# Substitutions in a minibinder against a four-helix bundle protein

The surface this binder covers is mostly helical, with aromatic and aliphatic side chains flanked by acidic ones and a short loop at one end. It belongs to a four-helix bundle protein from Candidatus Woesebacteria bacterium RBG_13_36_22. The binder is a 63-residue minibinder that lays two helices across it.

Target sequence: MIDCFDEVFDEVNKQLELITVTSEGLAESKERAANFLVVEAVLIEYLRQIDGELAKRSSLKDATFANKINRVAGKNITERKINIATDEEYASIRESFEELDALREWVKGHIKIFENAHIMYRGFSREDR

Starting binder: MSPLVEVARRLQRLQEEFFDFLSEHFGDIDDNPELREYFERLRAELREAREEFRRAIAEARRR

Here is the predicted structure of the unmutated complex.
Amino acid sequence: MIDCFDEVFDEVNKQLELITVTSEGLAESKERAANFLVVEAVLIEYLRQIDGELAKRSSLKDATFANKINRVAGKNITERKINIATDEEYASIRESFEELDALREWVKGHIKIFENAHIMYRGFSREDR
Amino acid sequence: MSPLVEVARRLQRLQEEFFDFLSEHFGDIDDNPELREYFERLRAELREAREEFRRAIAEARRR
């Protein structure tokens, strides 16, 4: 998995706890709105790193498939595609790809949450006394 | 299927629910005890799901 996950996870958790839907006063709401954009930017950069690694894992997965597809059991290409799923090397590479893709979706989900939180607290900072 | 993928999909559904709830109700939550209770319950479920995700990442890294 990408090496900086623990640092990103800790910052995400810290900022998520500040989504209380309650105005904490003008200064605090303004600070939170700004910090939610900062964590969103951290996540966008992390997403770029993940996308780069996914491209590498996708290429490895495709190369492994191409190398093995004519070596697995099966009377036609459709049957061999089914059977390659149990090849230990291919299955491991596919799983590694799927696991990183799950992390990618986690990051994308939080980019969305923090953009929404930014908008919410920006509104609090303008409307609150 | 990898435990990480399973946990991530469950977490993604909870995150979507949280996002949808905030988008629909964020101006009303403080003034409605039922919405406030639902918000806090959803936050608690998300905390638990995120810790499961962290554990699954740690296990995947050990492989």

All structures and binding outcomes here are computed, and none is an experimental measurement. Each variant is built on the best design so far, called the template, and compared with it.

## D30->N/I57->T

The D30->N/I57->T variant probably binds the target less well, according to the prediction. In the binder's first helix, D30 lies against target T22 and hydrogen bonds to it, whereas the neutral N30 bonds to the backbone of target V21. In the second helix, T57 still meets target M1 and F5, but is smaller and more polar than isoleucine. Either substitution could be responsible, and neither is kept.

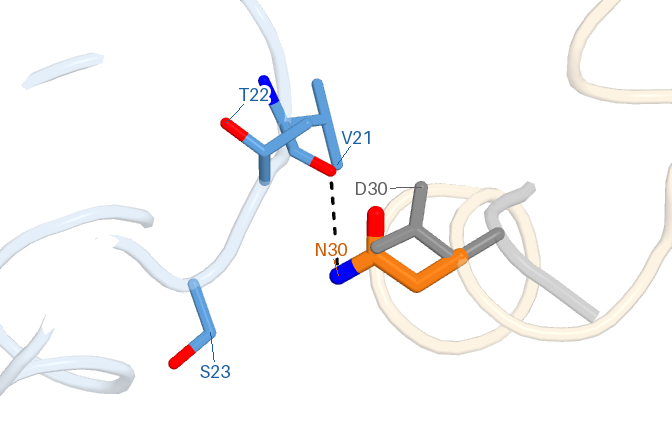
D30->N near target V21, T22 and S23, with the old side chain gray, the new one orange and target residues blue. Here and below, any dashes link polar atoms that lie close in one sampled model; the text follows the consensus of the predictions, so the two can differ.

## R63->F

The R63->F variant's predicted affinity for the target decreases. The binder's last residue, R63, forms salt bridges with target E95 and E99, while phenylalanine finds no stable partner. This acidic patch seems to favor a positive charge, so R63 stays.

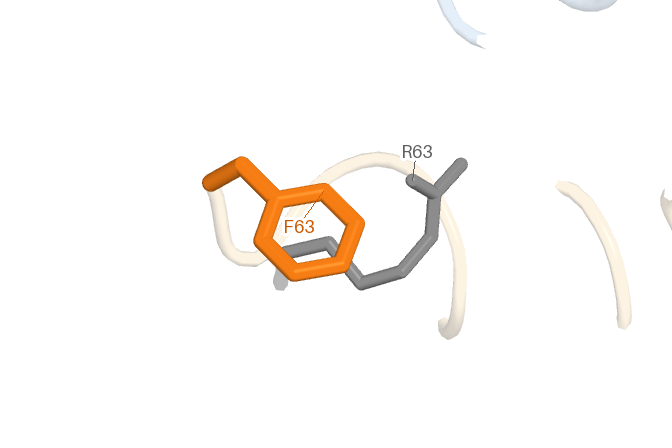
R63->F, with the old binder laid onto the new pose and no target residue close enough to be drawn.

## F53->H

Due to F53->H, the modelled interaction is badly undermined. From the second helix, F53 nestles among target F5, L103 and W106, but histidine reaches only W106. A smaller, polar ring is likely a poor filling for this hydrophobic pocket. The template keeps F53.

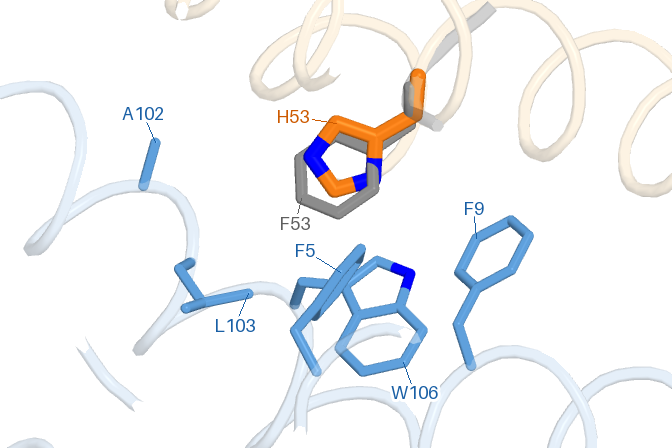
F53->H among target F5, F9, A102, L103 and W106.

## R61->K

The predicted effect of R61->K on binding is neutral. Near the end of the second helix, lysine preserves the arginine's salt bridge with target D6 and also rests against target M1. Either positive side chain appears to serve. With no gain, the template is unchanged.

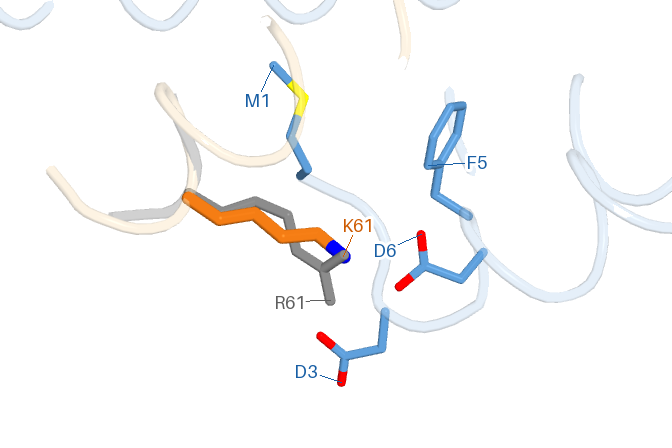
R61->K beside target M1, D3, F5 and D6.

## Q15->E/A60->M

The Q15->E/A60->M variant should, by prediction, bind the target as well as the template. In the first helix, E15 retains the glutamine's hydrogen bond to target H110 and its contact with target I113. Late in the second helix, A60 only grazes the target, while M60 reaches target I2 and E99. The added contact brings no net benefit, and neither substitution is adopted.

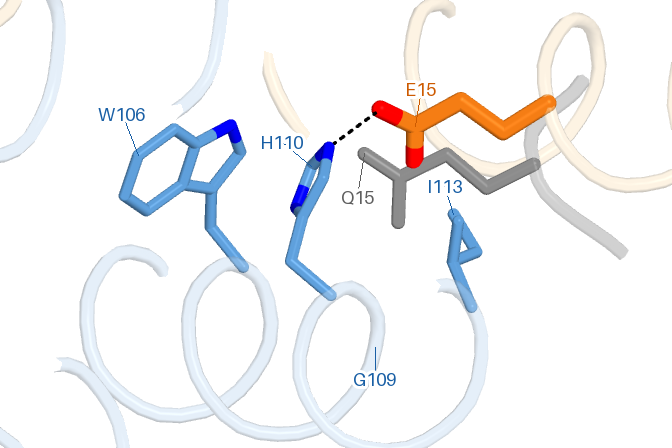
Q15->E near target W106, G109, H110 and I113.

## F18->L/L22->F

Against the target, the F18->L/L22->F variant is predicted to perform far worse than the template. Both positions are in the first helix. F18 covers target I113, but L18 has no lasting contact. L22 is barely engaged, whereas F22 meets target T20 and M120. Meanwhile binder F26 loses target M120, and binder I29 loses target V21. The missing ring at 18 or the disturbed neighbors could explain the drop, and the pair is discarded.

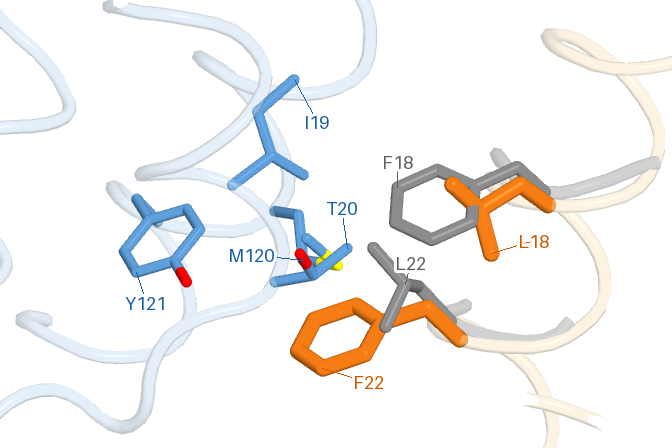
L22->F and F18->L, with the old binder laid onto the new pose and target I19, T20, M120 and Y121 drawn.

## L11->I/R36->M

The L11->I/R36->M variant probably binds the target about equally well in the model. In the first helix, isoleucine leans on target W106 just as leucine does. In the second, methionine gives up the hydrogen bond from R36 to target T22 and only brushes target V21, which suggests that this bond is dispensable. The template stays as it is.

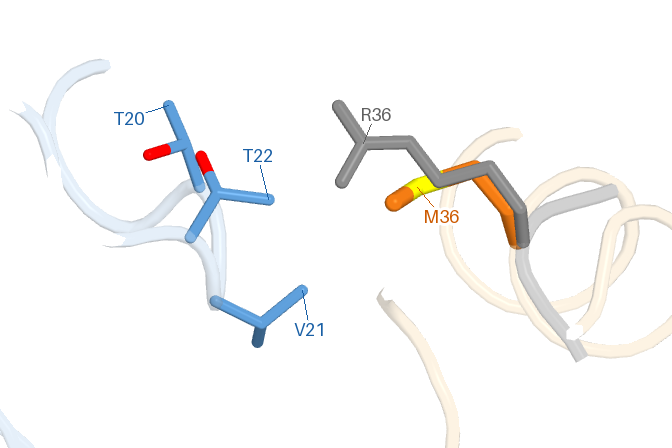
R36->M beside target T20, V21 and T22.

## S2->T/S23->I

The S2->T/S23->I variant's computed affinity for the target is maintained. At the binder's N-terminus, threonine offers a hydroxyl as serine does, keeping the hydrogen bond to target E99 and the contacts with target E95 and E99. In the first helix, S23 skims target N116, and I23 has no steady partner. Little changes, and neither substitution is carried forward.

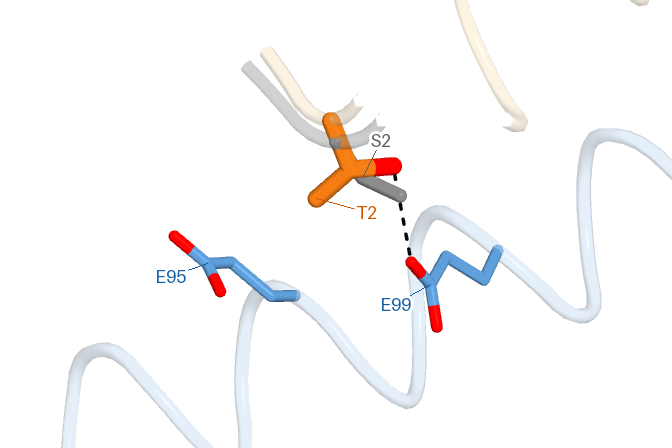
S2->T next to target E95 and E99.

## R50->V

Due to R50->V, the predicted interaction is severely weakened. R50, midway along the second helix, lies along target F9 and L16, hydrogen bonds to target N13 and pairs with target E17. Valine touches target F9, N13 and W106 but cannot make the polar links, and binder R43 also loses its salt bridge to target E17. The site appears to need both arginine's long stem and its charged tip, so R50 remains.

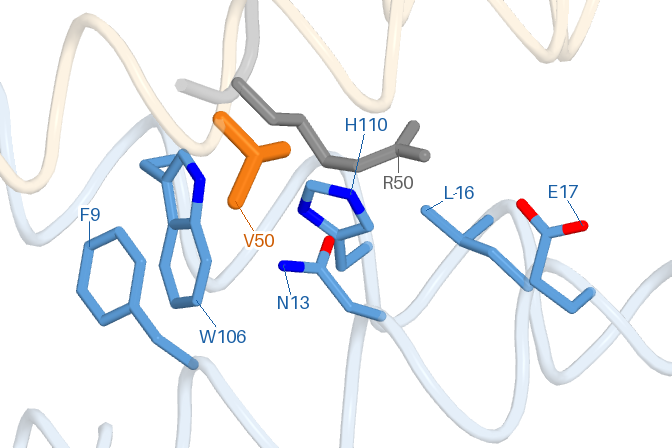
R50->V amid target F9, N13, L16, E17, W106 and H110.

## S23->D/R50->Y

The modelled effect of S23->D/R50->Y on binding is strongly negative. D23 loses the serine's faint contact with target N116. Y50 still covers target F9 and L16 and gains a hydrogen bond to target H110, but the links to target N13 and E17 disappear. This echoes the valine result, although D23 may contribute. Both substitutions are dropped.

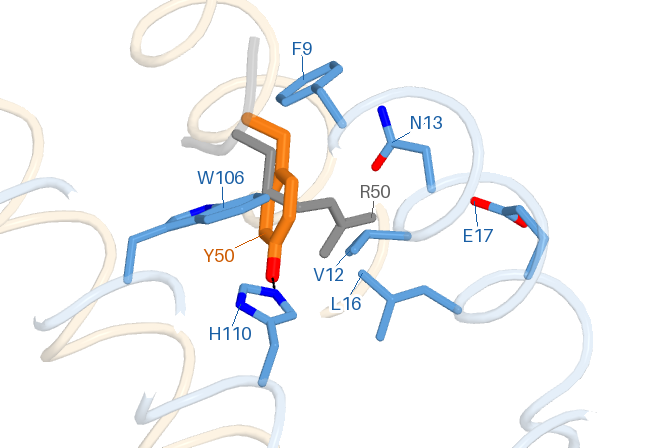
R50->Y with target F9, V12, N13, L16, E17, W106 and H110.

## L22->I/R50->Y

The L22->I/R50->Y variant is expected to bind the target less tightly than the template. I22 reaches target M120, and Y50 again trades target N13 and E17 for H110. The loss is smaller than with S23->D/R50->Y, so I22 may help, D23 may hurt, or both. The shared tyrosine is the likeliest liability, and the template is retained.

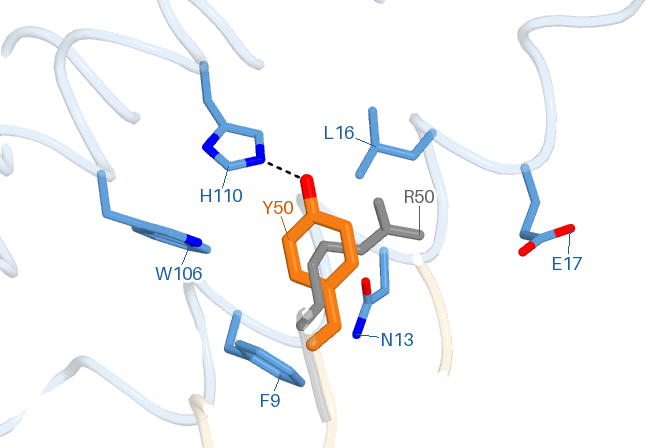
R50->Y with target F9, N13, L16, E17, W106 and H110.

## L4->F/R43->K

Against the target, the L4->F/R43->K variant performs far worse than the template in the prediction. Early in the first helix, F4 adds target A102 to the leucine's contact with target E99, but binder S2, V5 and Q15 each lose some contact. In the second helix, R43 engages both the charge and the backbone of target E17, while K43 holds neither. Lysine's tip offers fewer hydrogen bonding options than arginine's, though the bulky F4 could equally be at fault. Neither is kept.

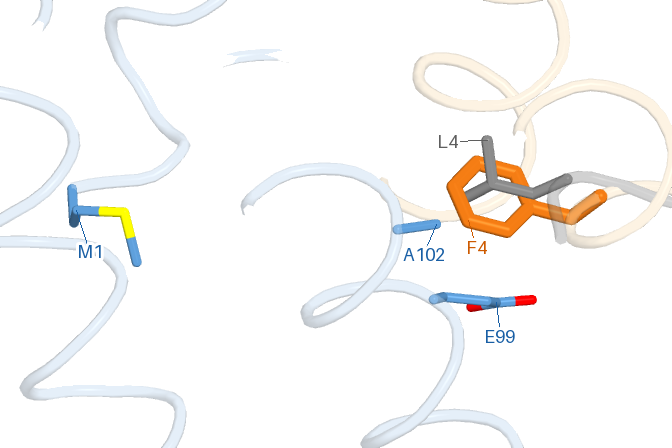
L4->F near target M1, E99 and A102.

## Q15->A/I57->V

The Q15->A/I57->V variant probably binds the target much less well, as modelled. Alanine cannot hydrogen bond to target H110 and scarcely reaches target I113. The shortened V57 keeps target F5 but loses target M1. Since glutamate at 15 preserves the bond and is tolerated, its loss is a plausible cause, but the change at 57 cannot be excluded. The template keeps Q15 and I57.

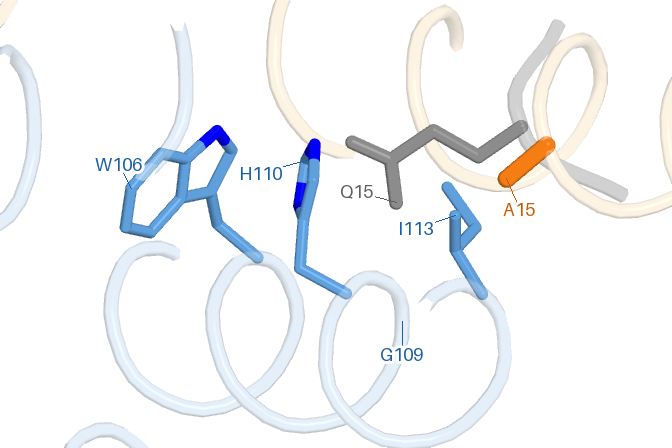
Q15->A facing target W106, G109, H110 and I113.

## D30->S/E51->Q

The D30->S/E51->Q variant's predicted affinity for the target holds steady. S30 gives up the hydrogen bond to target T22, and position 51, in the second helix, stays on the fringe of target F9 and N13. The bond from D30 thus looks optional, which shifts suspicion toward T57 in D30->N/I57->T without settling the matter. The template is unchanged.

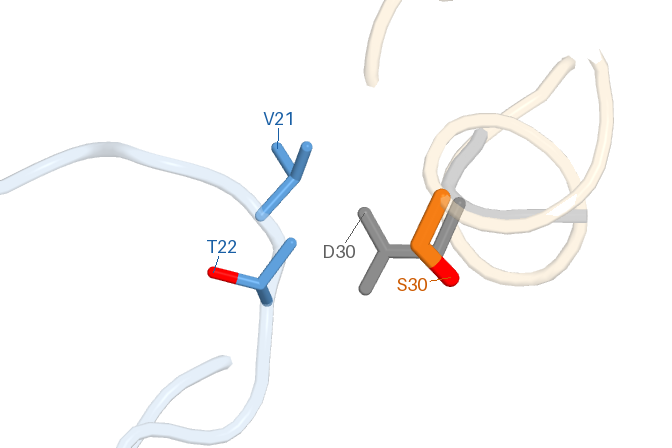
D30->S beside target V21 and T22.

## L22->W

Due to L22->W, the predicted interaction is reinforced. Leucine makes only glancing contact with target I19, V21 and N116, while tryptophan spans I19 and T20 in the target's loop and M120 on its helix. Binder F19 also shifts from target K112 and N116 toward target L16 and I19. The broad indole ring probably fills space that leucine leaves open. F22 and I22 also reach target M120, but their own effects are obscured by the accompanying substitutions. This variant becomes the template.

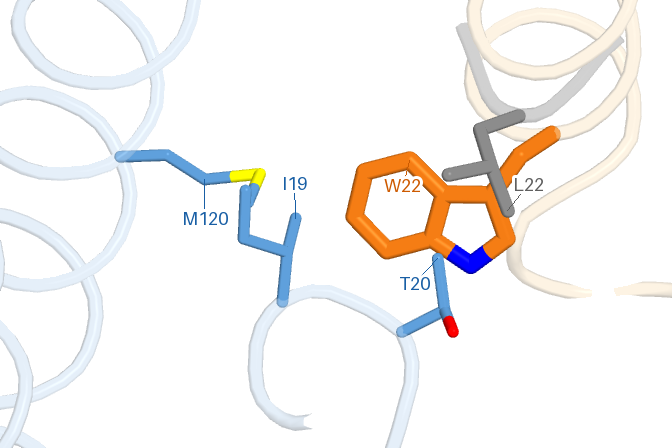
L22->W, with the old binder laid onto the new pose and target I19, T20 and M120 drawn.

## A8->Q/A60->V

The computed effect of A8->Q/A60->V on binding is positive. In the W22 template, both alanines are barely in contact with the target. Q8, in the first helix, stretches across target A102, E105 and W106, while V60 settles against target E99. Binder L4 also gains target A102, and binder F19 returns to target N116. Closer packing at this end of the binder may explain the gain, but neither substitution can be credited alone. Both are carried forward.

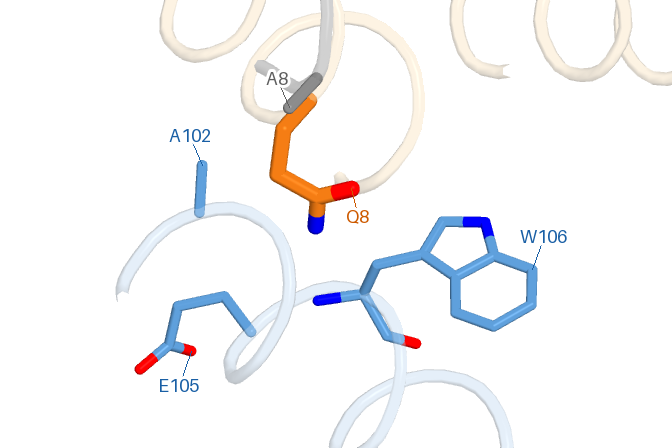
A8->Q against target A102, E105 and W106.

## The resulting design

The best design overall carries A8->Q/L22->W/A60->V. It is predicted to bind far better than the starting binder, with a confidently modelled interface.

Final binder: MSPLVEVQRRLQRLQEEFFDFWSEHFGDIDDNPELREYFERLRAELREAREEFRRAIAEVRRR

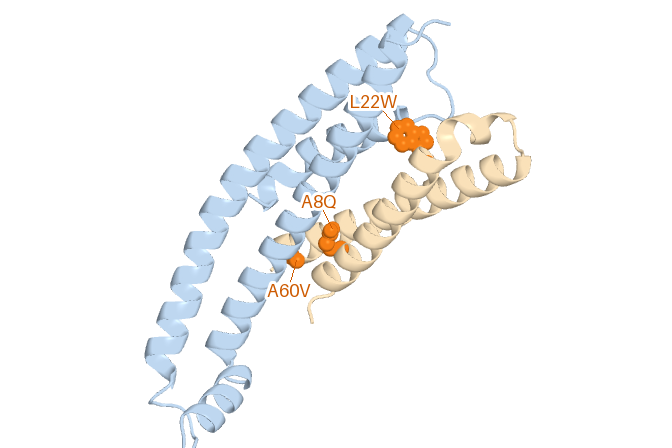
The whole final complex, with the target pale blue, the binder pale orange and the side chains that differ from the start as orange spheres.

## What this target wants from a binder

The predictions favor large hydrophobic rings at two sites. Binder F53 fills the pocket formed by target F5, L103 and W106. Binder W22, in the final model, lies against target I19, A117, M120 and Y121 and hydrogen bonds to the backbone of target T20, with binder F26 covering the adjoining surface.

They also favor positive charge opposite the target's acidic residues: arginine at binder position 50 for target E17, arginine or lysine at 61 for target D6, and R63 for target E95 and E99. On evidence from paired substitutions, binder position 15 suits a hydrogen bonding partner for target H110, positions 8 and 60 suit glutamine and valine over alanine, and F18, R43 and I57 are safest left in place.

Binder positions 2, 11, 23, 30, 36 and 51 tolerate some change without a predicted gain. The changes to avoid are a polar ring at 53, the loss of arginine's charge at 50 or 63, and extra bulk that comes at the expense of neighboring contacts.